Side-chain recognition between a nanobody and a SPOR domain protein

The target is a SPOR domain-containing protein from Bacteroidota: MRNLNRKKVYLTIILTVFISLIGFTQQKEGIVKIETSAEIDEIIAKKKQFNKSLKKVNGYKIQLFYGNEKNSHKIKEESEALFPDISTKIIFSSPQWKVQVGNYRTRLEADRDLVEIKKEYPGAIVIASEIDIDN

The starting nanobody, numbered sequentially like the target, is: QVQLQESGGGLVQPGGSLRLSCTASESNFRIKLMGWYRQISGKERELVARIIIIRNRIDYSDSVKGRFTITRDNTKNTVYLQMNSLKRGDTAVYYCNAYIKQDGEIHLIWGQGTQVTVSS

Predicted complex (target, then binder):
């Protein structure tokens, strides 16, 4: 029965502001209360959204699986163990759960990895996809 | 049915060495990966070393690089972990695991674990 104090959560958040002085990394992740205008907050949000879109380009991924949630997690764990140098993501695309690997700028790069991947996942296919740029 | 048998744990002084072995009990399956994990008391199980056989790749955790060596006997379903320059912080239960392909499916199998204690 901790955190029974209905207001304690808000008070704790306020108190952590006293510790923060600056912009931050992941250290004492306390809430920073920044005295900024709404205009500055809007600019920051727009910049974050713009930067996010710049990190994504058209490319290719390899889809290992589509089906139910339980099997998607099993396949993700297997793929991460067997191919630790290739990123793996689960994507929910209602009603299907998909497991996709890699971020390839060209079809040729994807096809090269597919040779090894298809030995373990015979149903794996290259798909056109938005990919994350590794920067 | 497929079982992993670990051996070679025990008590050793700091700076000493131990060799762990792990053997798969049967040969009617294909091993894709074999590895060693450890569980230090009060912590989650962590990777120590693994051989990704299908990739011809070996990985070590940063904490054991240069001190531990994983090898595989190509004629057996056996992997070894040579542990040199042991430290008190290496005290843990060491588990072997394997990803195997059997009946068209990949399965993760764990051994029962072997205790390694580093103490003066």
């Amino acid at each position: 029965m901790r955190n029974l104090n209905r207001k304690k959560v808000y008070l704790t958040i306020i108190l952590t502001v006293f510790i923060s002085l600056i912009g931050f990394t992941q250290q004492k992740e306390g809430i920073v209360k920044i005295e900024t205008s709404a205009e500055i907050d809007e600019i920051i949000a727009k910049k974050k959204q713009f930067n996010k879109s710049l990190k994504k380009v058209n490319g290719y991924k390899i889809q290992l699986f589509y089906g139910n949630e339980k099997n998607s997690h099993k396949i993700k764990e297997e793929s991460e163990a067997l191919f630790p140098d290739i990123s793996t993501k689960i994507i929910f695309s209602s009603p299907q759960w998909k497991v996709q690997v890699g971020n390839y700028r060209t079809r040729l790069e994807a096809d090269r990895d597919l040779v090894e991947i298809k030995k373990e996942y015979p149903g794996a296919i290259v798909i056109a996809s938005e990919i994350d740029i590794d920067n | 049915q497929v079982q992993l048998q670990e051996s070679g744990g025990g008590l050793v002084q700091p700076g000493g060495s131990l060799r762990l072995s792990c053997t798969a009990s049967e040969s009617n399956f294909r091993i894709k990966l074999m590895g060693w994990y450890r569980q230090i008391s009060g912590k989650e199980r962590e990777l120590v070393a693994r051989i990704i056989i299908i990739r011809n790749r070996i990985d070590y955790s940063d904490s054991v690089k240069g001190r531990f060596t994983i090898t595989r006997d190509n004629t057996k379903n056996t992997v070894y972990l040579q542990m040199n320059s042991l430290k008190r912080g290496d005290t843990a239960v060491y588990y072997c695991n394997a990803y195997i392909k059997q009946d068209g499916e990949i399965h993760l199998i764990w051994g029962q674990g072997t205790q390694v204690t580093v103490s003066s």

Every structure here is computed, and every verdict on binding comes from a prediction of interface quality rather than a measurement.

Round one applies p.Lys32Asn + p.Arg55Trp + p.Tyr99Met to the nanobody. Lys32 in CDR1 pairs with target Glu120, Arg55 in CDR2 contacts target Phe83 and Asp85, and Tyr99 in CDR3 lies against target Glu78 and Ala81. The modelled interface deteriorates sharply, and no reliable binding mode emerges. Removing two positive charges beside acidic partners may contribute. The starting design remains the incumbent.

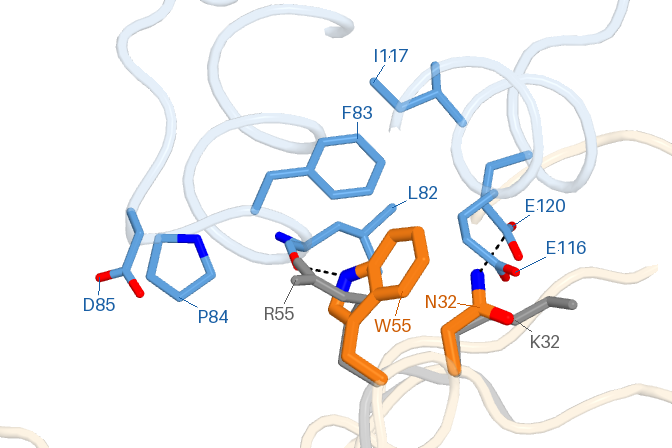
Mutations p.Arg55Trp and p.Lys32Asn near target Phe83, Asp85 and Glu120, with old side chains gray, new ones orange and target residues blue. Here and below, any dashes link polar atoms that lie close in one sampled model; the description keeps to bonds found in a majority of the models.

Round two, p.Lys32Tyr + p.Arg55Ile, replaces the same salt-bridge partners of target Glu120 and Asp85. Predicted affinity is much lower, and the nanobody's placement is uncertain. Neither replacement can form an ion pair, though their effects cannot be separated.

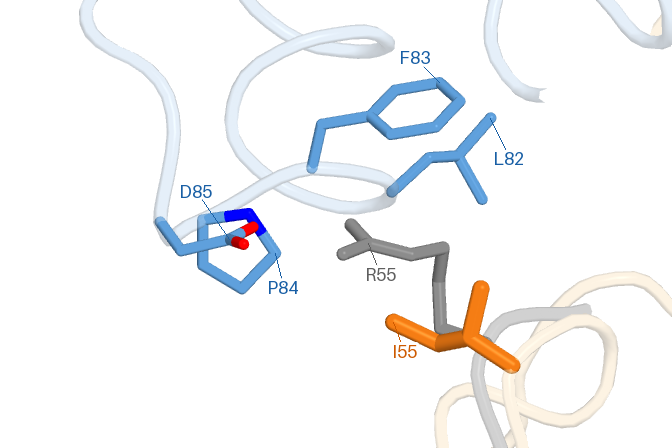
Mutation p.Arg55Ile beside target Leu82, Phe83, Pro84 and Asp85.

In round three, p.Arg57Lys + p.Glu105His alters a CDR2 arginine that contacts target Pro84 and Asp85, and a CDR3 glutamate with no steady partner. The variant scores below the incumbent. Lys57 keeps the salt bridge but leaves Pro84, and the nanobody shifts, drawing its Leu33 and Ile52 off target Leu82. New contacts elsewhere apparently fail to repay that hydrophobic loss.

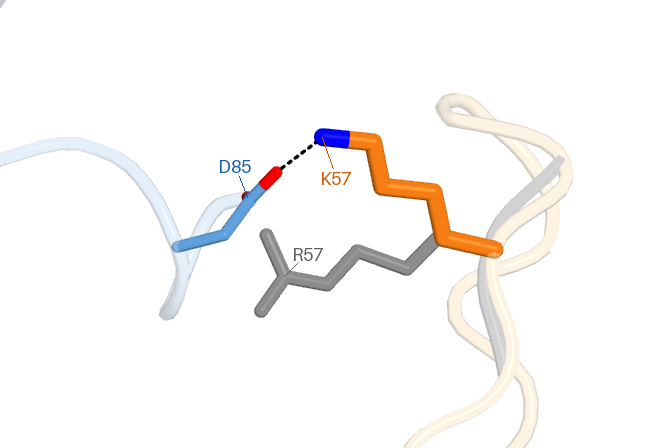
Mutation p.Arg57Lys with target Asp85.

Round four combines p.Arg50Val + p.Tyr99Arg + p.Ile106Arg. Arg50 in CDR2 rests on target Pro84, Tyr99 covers target Glu78 and Ala81, and Ile106 in CDR3 meets Glu78 while making a backbone hydrogen bond with target Lys74. Predicted affinity is essentially unchanged, and the incumbent stays. In a shifted pose, Val50 loses contact and Arg99 keeps the tyrosine's partners. Arg106 gives up Lys74 but pairs with Glu78 and reaches target Tyr121 and the Glu120 backbone. Gains and losses plausibly cancel.

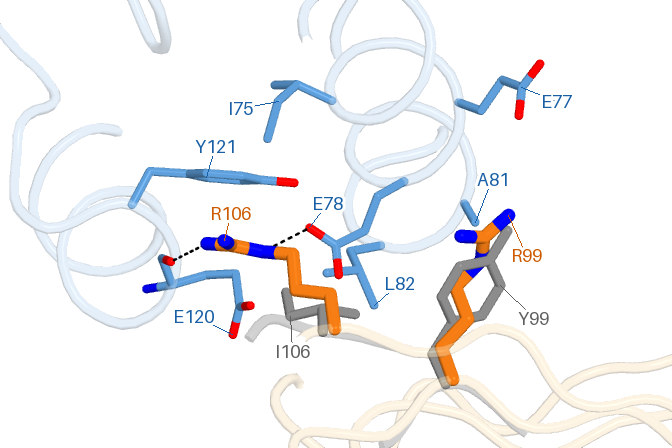
Mutations p.Ile106Arg and p.Tyr99Arg among target Glu78, Ala81, Glu120 and Tyr121.

Round five, p.Tyr99Ile + p.Glu105Pro, changes the tyrosine on target Glu78 and Ala81 and the unpartnered glutamate. The modelled interface improves, making this the incumbent. Ile99 contacts target Glu78 and Leu82. As the pose adjusts, nanobody Ile106 gains target Tyr121 and nanobody Leu108 gains target Glu77, although Arg55 loses its salt bridge. Pro105 has no steady partner, so any benefit from it may come from stiffening CDR3 or removing a negative charge near an acidic surface.

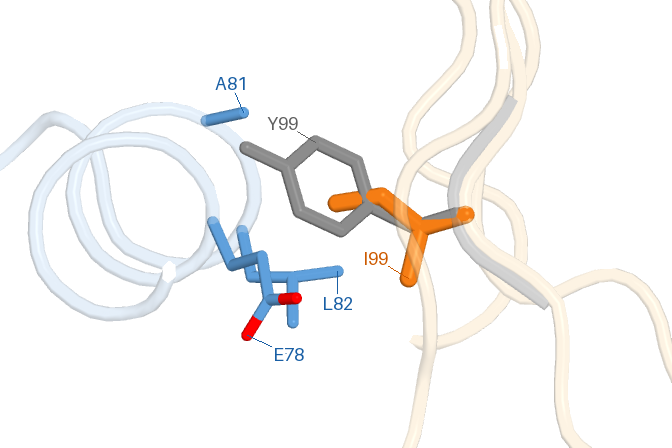
Mutation p.Tyr99Ile against target Glu78, Ala81 and Leu82.

Round six introduces p.Arg50Lys + p.Leu108Asn. Arg50 now only grazes target Glu80, Ala81 and Pro84, while Leu108 in CDR3 leans on target Glu77. The pair is expected to reduce affinity greatly, and yields no dependable pose. Such peripheral contacts do little to explain the drop.

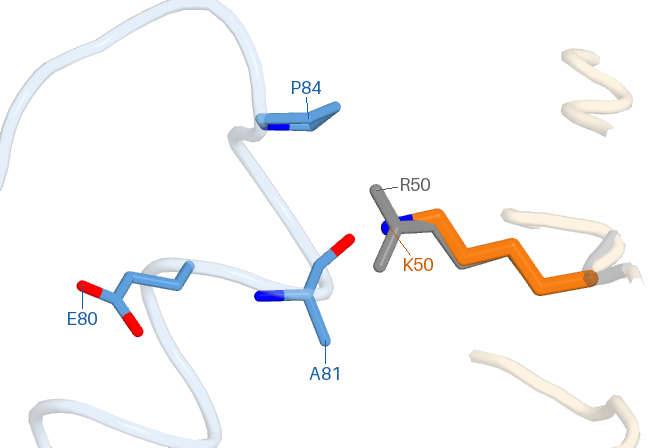
Mutation p.Arg50Lys near target Glu80, Ala81 and Pro84.

Round seven brings p.Lys32Leu + p.Ile99Tyr + p.Leu108His. Lys32 pairs with target Glu120, Ile99 touches target Glu78 and Leu82, and Leu108 contacts target Glu77. Predicted affinity is higher, and the variant becomes the incumbent, carrying Pro105 forward. Leu32 lies against both Leu82 and Glu120, the restored Tyr99 returns to Glu78 and target Ala81, and His108 just brushes Glu77. Glu120 finds new partners in nanobody Arg30 and Lys101, and Arg55 regains target Asp85. Position 32 therefore needs no charge. A likely reading is that leucine adds hydrophobic cover while other basic residues satisfy the glutamate, though no mutation is tested alone.

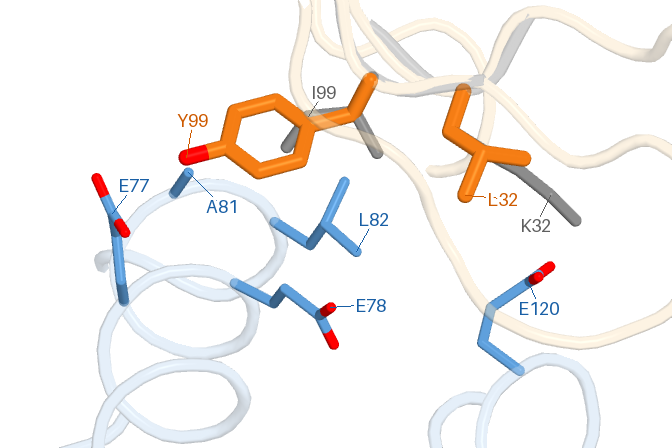
Mutations p.Ile99Tyr and p.Lys32Leu with target Glu78, Ala81, Leu82 and Glu120.

Round eight tests p.Ile54Lys + p.Ile106Arg. Ile54 in CDR2 sits on target Leu82 and Glu120, and Ile106 spans target Lys74, Glu78 and Tyr121. This design scores far below the incumbent and has no trustworthy pose. Since Arg106 is accommodated in round four, suspicion falls on placing a charged lysine against Leu82, although the background differs.

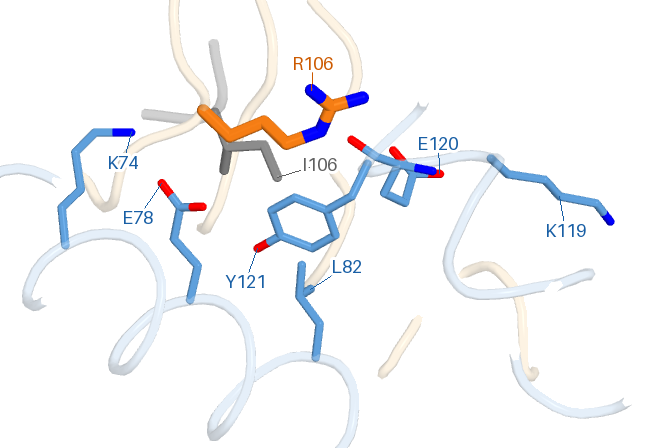
Mutation p.Ile106Arg near target Lys74, Glu78, Glu120 and Tyr121.

Round nine is p.Arg30Ser + p.Tyr99Pro + p.Ile106Val. Arg30 in CDR1 pairs with target Glu120, while Tyr99 and Ile106 both rest on target Glu78. The modelled interface deteriorates severely, leaving the binding mode unresolved. Serine cannot keep the salt bridge, valine offers less surface, and proline may distort the CDR3 backbone.

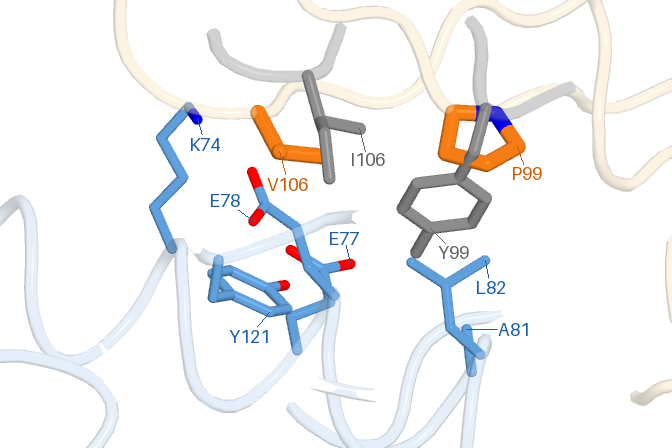
Mutations p.Ile106Val and p.Tyr99Pro beside target Lys74, Glu78, Ala81 and Tyr121.

Round ten makes p.Leu33Ile + p.Asp59Asn + p.Lys101Arg. Leu33 in CDR1 covers target Ala81 and Leu82, Asp59 in CDR2 skims target Pro84, and Lys101 in CDR3 engages both the carboxylate and backbone of target Glu120. Predicted affinity is far lower. All three replacements keep their partners, so the contacts do not account for the result.

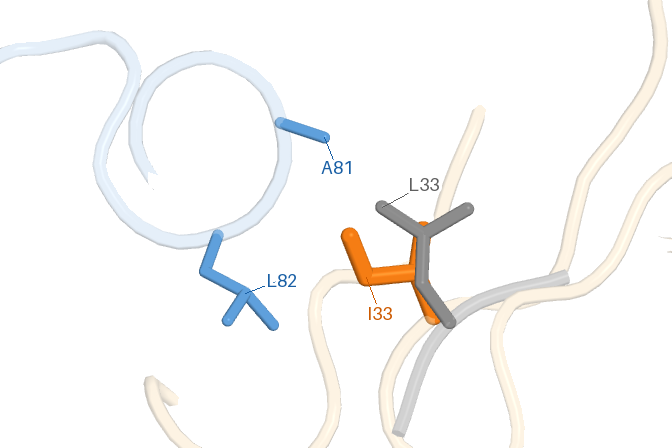
Mutation p.Leu33Ile against target Ala81 and Leu82.

In round eleven, p.Leu32Ile + p.Pro105Asp replaces the leucine on target Leu82 and Glu120 and a proline that lightly touches target Lys74. The variant scores well below the incumbent, with no convincing placement. Isoleucine branches nearer the backbone and may fit less well, while aspartate may loosen the loop.

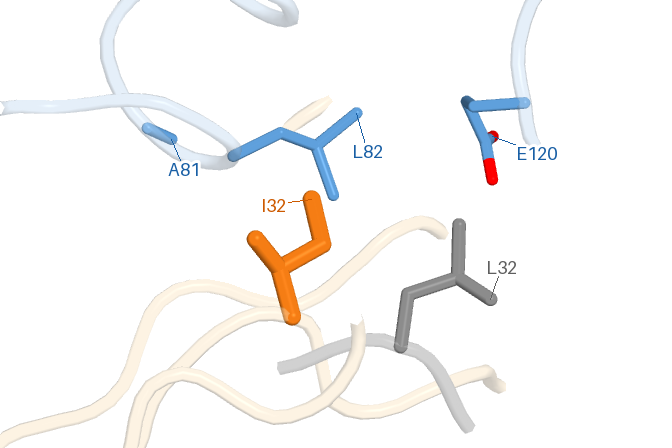
Mutation p.Leu32Ile near target Ala81, Leu82 and Glu120.

Round twelve, p.Tyr99Thr + p.Pro105Asp, changes that proline along with the tyrosine on target Glu78 and Ala81. Together they are expected to reduce affinity substantially. Asp105 forms a salt bridge with target Lys74, but the small Thr99 scarcely reaches Ala81, and a shift pulls nanobody Leu33 and Ile52 off target Leu82. An ion pair at the rim seems a poor exchange for central packing.

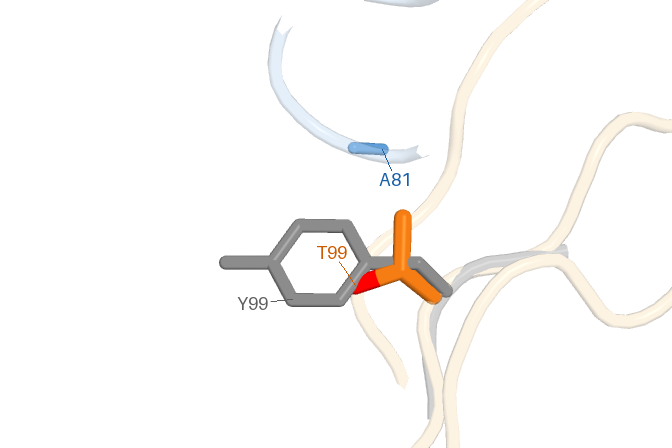
Mutation p.Tyr99Thr with target Ala81.

Round thirteen applies p.Lys101Arg + p.Pro105Glu to the lysine holding target Glu120 and the proline near target Lys74. The design scores about level with the incumbent, which is kept. The pose shifts, Arg101 preserves both interactions with Glu120, and Glu105 has no steady partner. Either basic residue appears to serve at 101, which points toward the other two mutations in round ten. Proline at 105 also seems dispensable here.

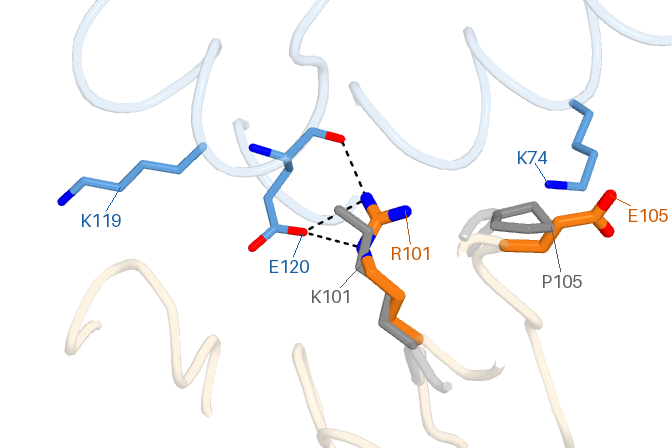
Mutations p.Lys101Arg and p.Pro105Glu near target Lys74, Lys119 and Glu120.

Round fourteen combines p.Leu32Asn + p.Ile54Lys + p.Ile106Gln. Leu32 and Ile54 share target Leu82 and Glu120, and Ile106 lies on target Glu78 and Tyr121. Predicted affinity is much lower, and the model settles on no credible complex. Three hydrophobic side chains become polar at once, probably leaving Leu82 poorly covered.

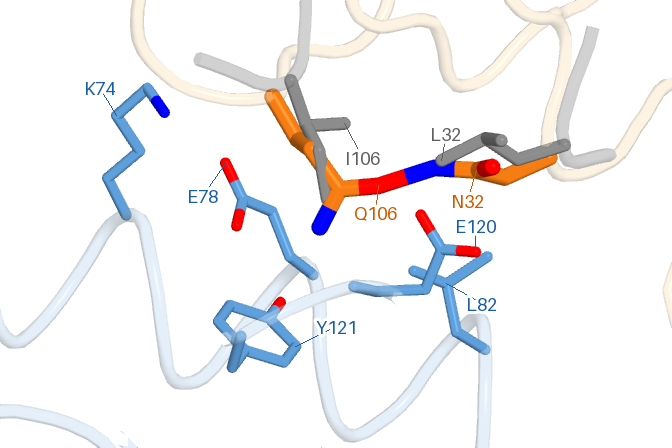
Mutations p.Ile106Gln and p.Leu32Asn among target Glu78, Leu82, Glu120 and Tyr121.

Round fifteen, p.Leu33Trp + p.Ile54Val + p.Ile106Tyr, resizes two residues on target Leu82 and the isoleucine on target Glu78 and Tyr121. The modelled interface deteriorates markedly. In the displaced pose, Trp33 keeps only target Ala81, Val54 hardly reaches Leu82, and Tyr106 loses Tyr121. Nanobody Ile52 also leaves Leu82. Hydrogen bonds appear elsewhere, but the loss of close hydrophobic fit probably outweighs them.

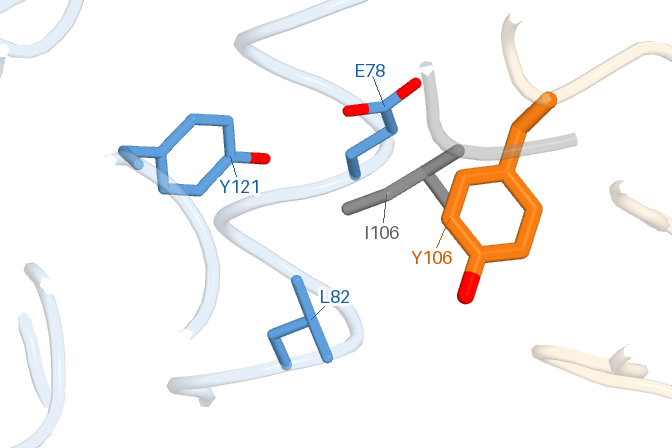
Mutation p.Ile106Tyr beside target Glu78, Leu82 and Tyr121.

Round sixteen introduces p.Ile54Ala + p.Tyr99Arg + p.Ile106Phe, affecting Ile54 on target Leu82 and Glu120 and both CDR3 residues on target Glu78. The variant scores far below the incumbent, and its orientation is uncertain. Arg99 is tolerated in round four, so a gap left by alanine or crowding by phenylalanine is the likelier cause.

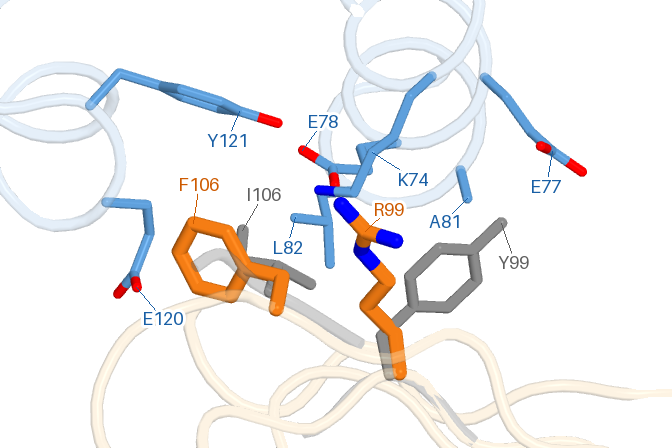
Mutations p.Ile106Phe and p.Tyr99Arg near target Glu78, Ala81, Leu82 and Tyr121.

Round seventeen tests p.Arg30Asn + p.Ile52Met. Arg30 pairs with target Glu120, and Ile52 in CDR2 bridges target Leu82 and Pro84. Predicted affinity is considerably lower, with no well-defined pose. Losing the charge, substituting a more flexible hydrophobic chain, or both could be responsible.

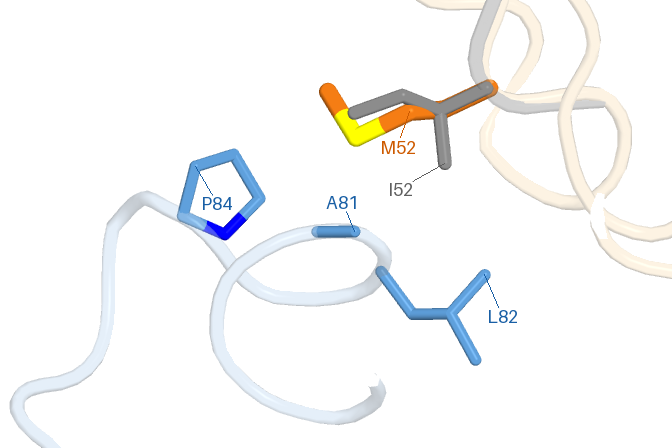
Mutation p.Ile52Met with target Ala81, Leu82 and Pro84.

The best design overall comes from round seven and differs from the start by p.Lys32Leu + p.Glu105Pro + p.Leu108His. It scores far above the starting nanobody, and its interface is predicted with confidence. Its sequence is: QVQLQESGGGLVQPGGSLRLSCTASESNFRILLMGWYRQISGKERELVARIIIIRNRIDYSDSVKGRFTITRDNTKNTVYLQMNSLKRGDTAVYYCNAYIKQDGPIHHIWGQGTQVTVSS

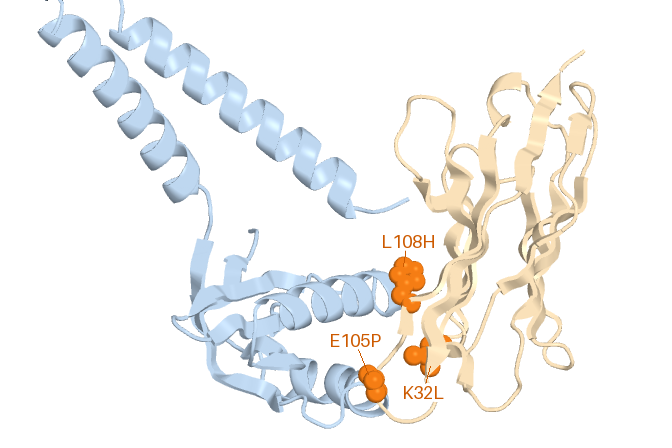
The final complex, with the target pale blue, the nanobody pale orange and side chains that differ from the start as orange spheres.

For this target, the predictions favor a hydrophobic center flanked by positive charges. Nanobody Leu32, Leu33, Ile52 and Ile54 cluster around target Leu82 at the end of a helix, and Arg50 and Ile52 rest on Pro84 in the target's following loop. Nanobody Arg30 and Lys101 pair with target Glu120, with arginine also acceptable at 101, while Arg55 and Arg57 pair with target Asp85. In CDR3, position 99 suits a substantial side chain over target Glu78, and Ile106 joins Glu78 to target Tyr121 while keeping a backbone hydrogen bond with target Lys74. Positions 105 and 108 make little direct contact.

The predictions disfavor polar or reshaped side chains in the cluster around Leu82, small residues at 99, uncharged replacements for Arg30 or Arg55, and new polar contacts gained at the cost of central packing. Because every round changes several residues, these preferences are inferences from combinations.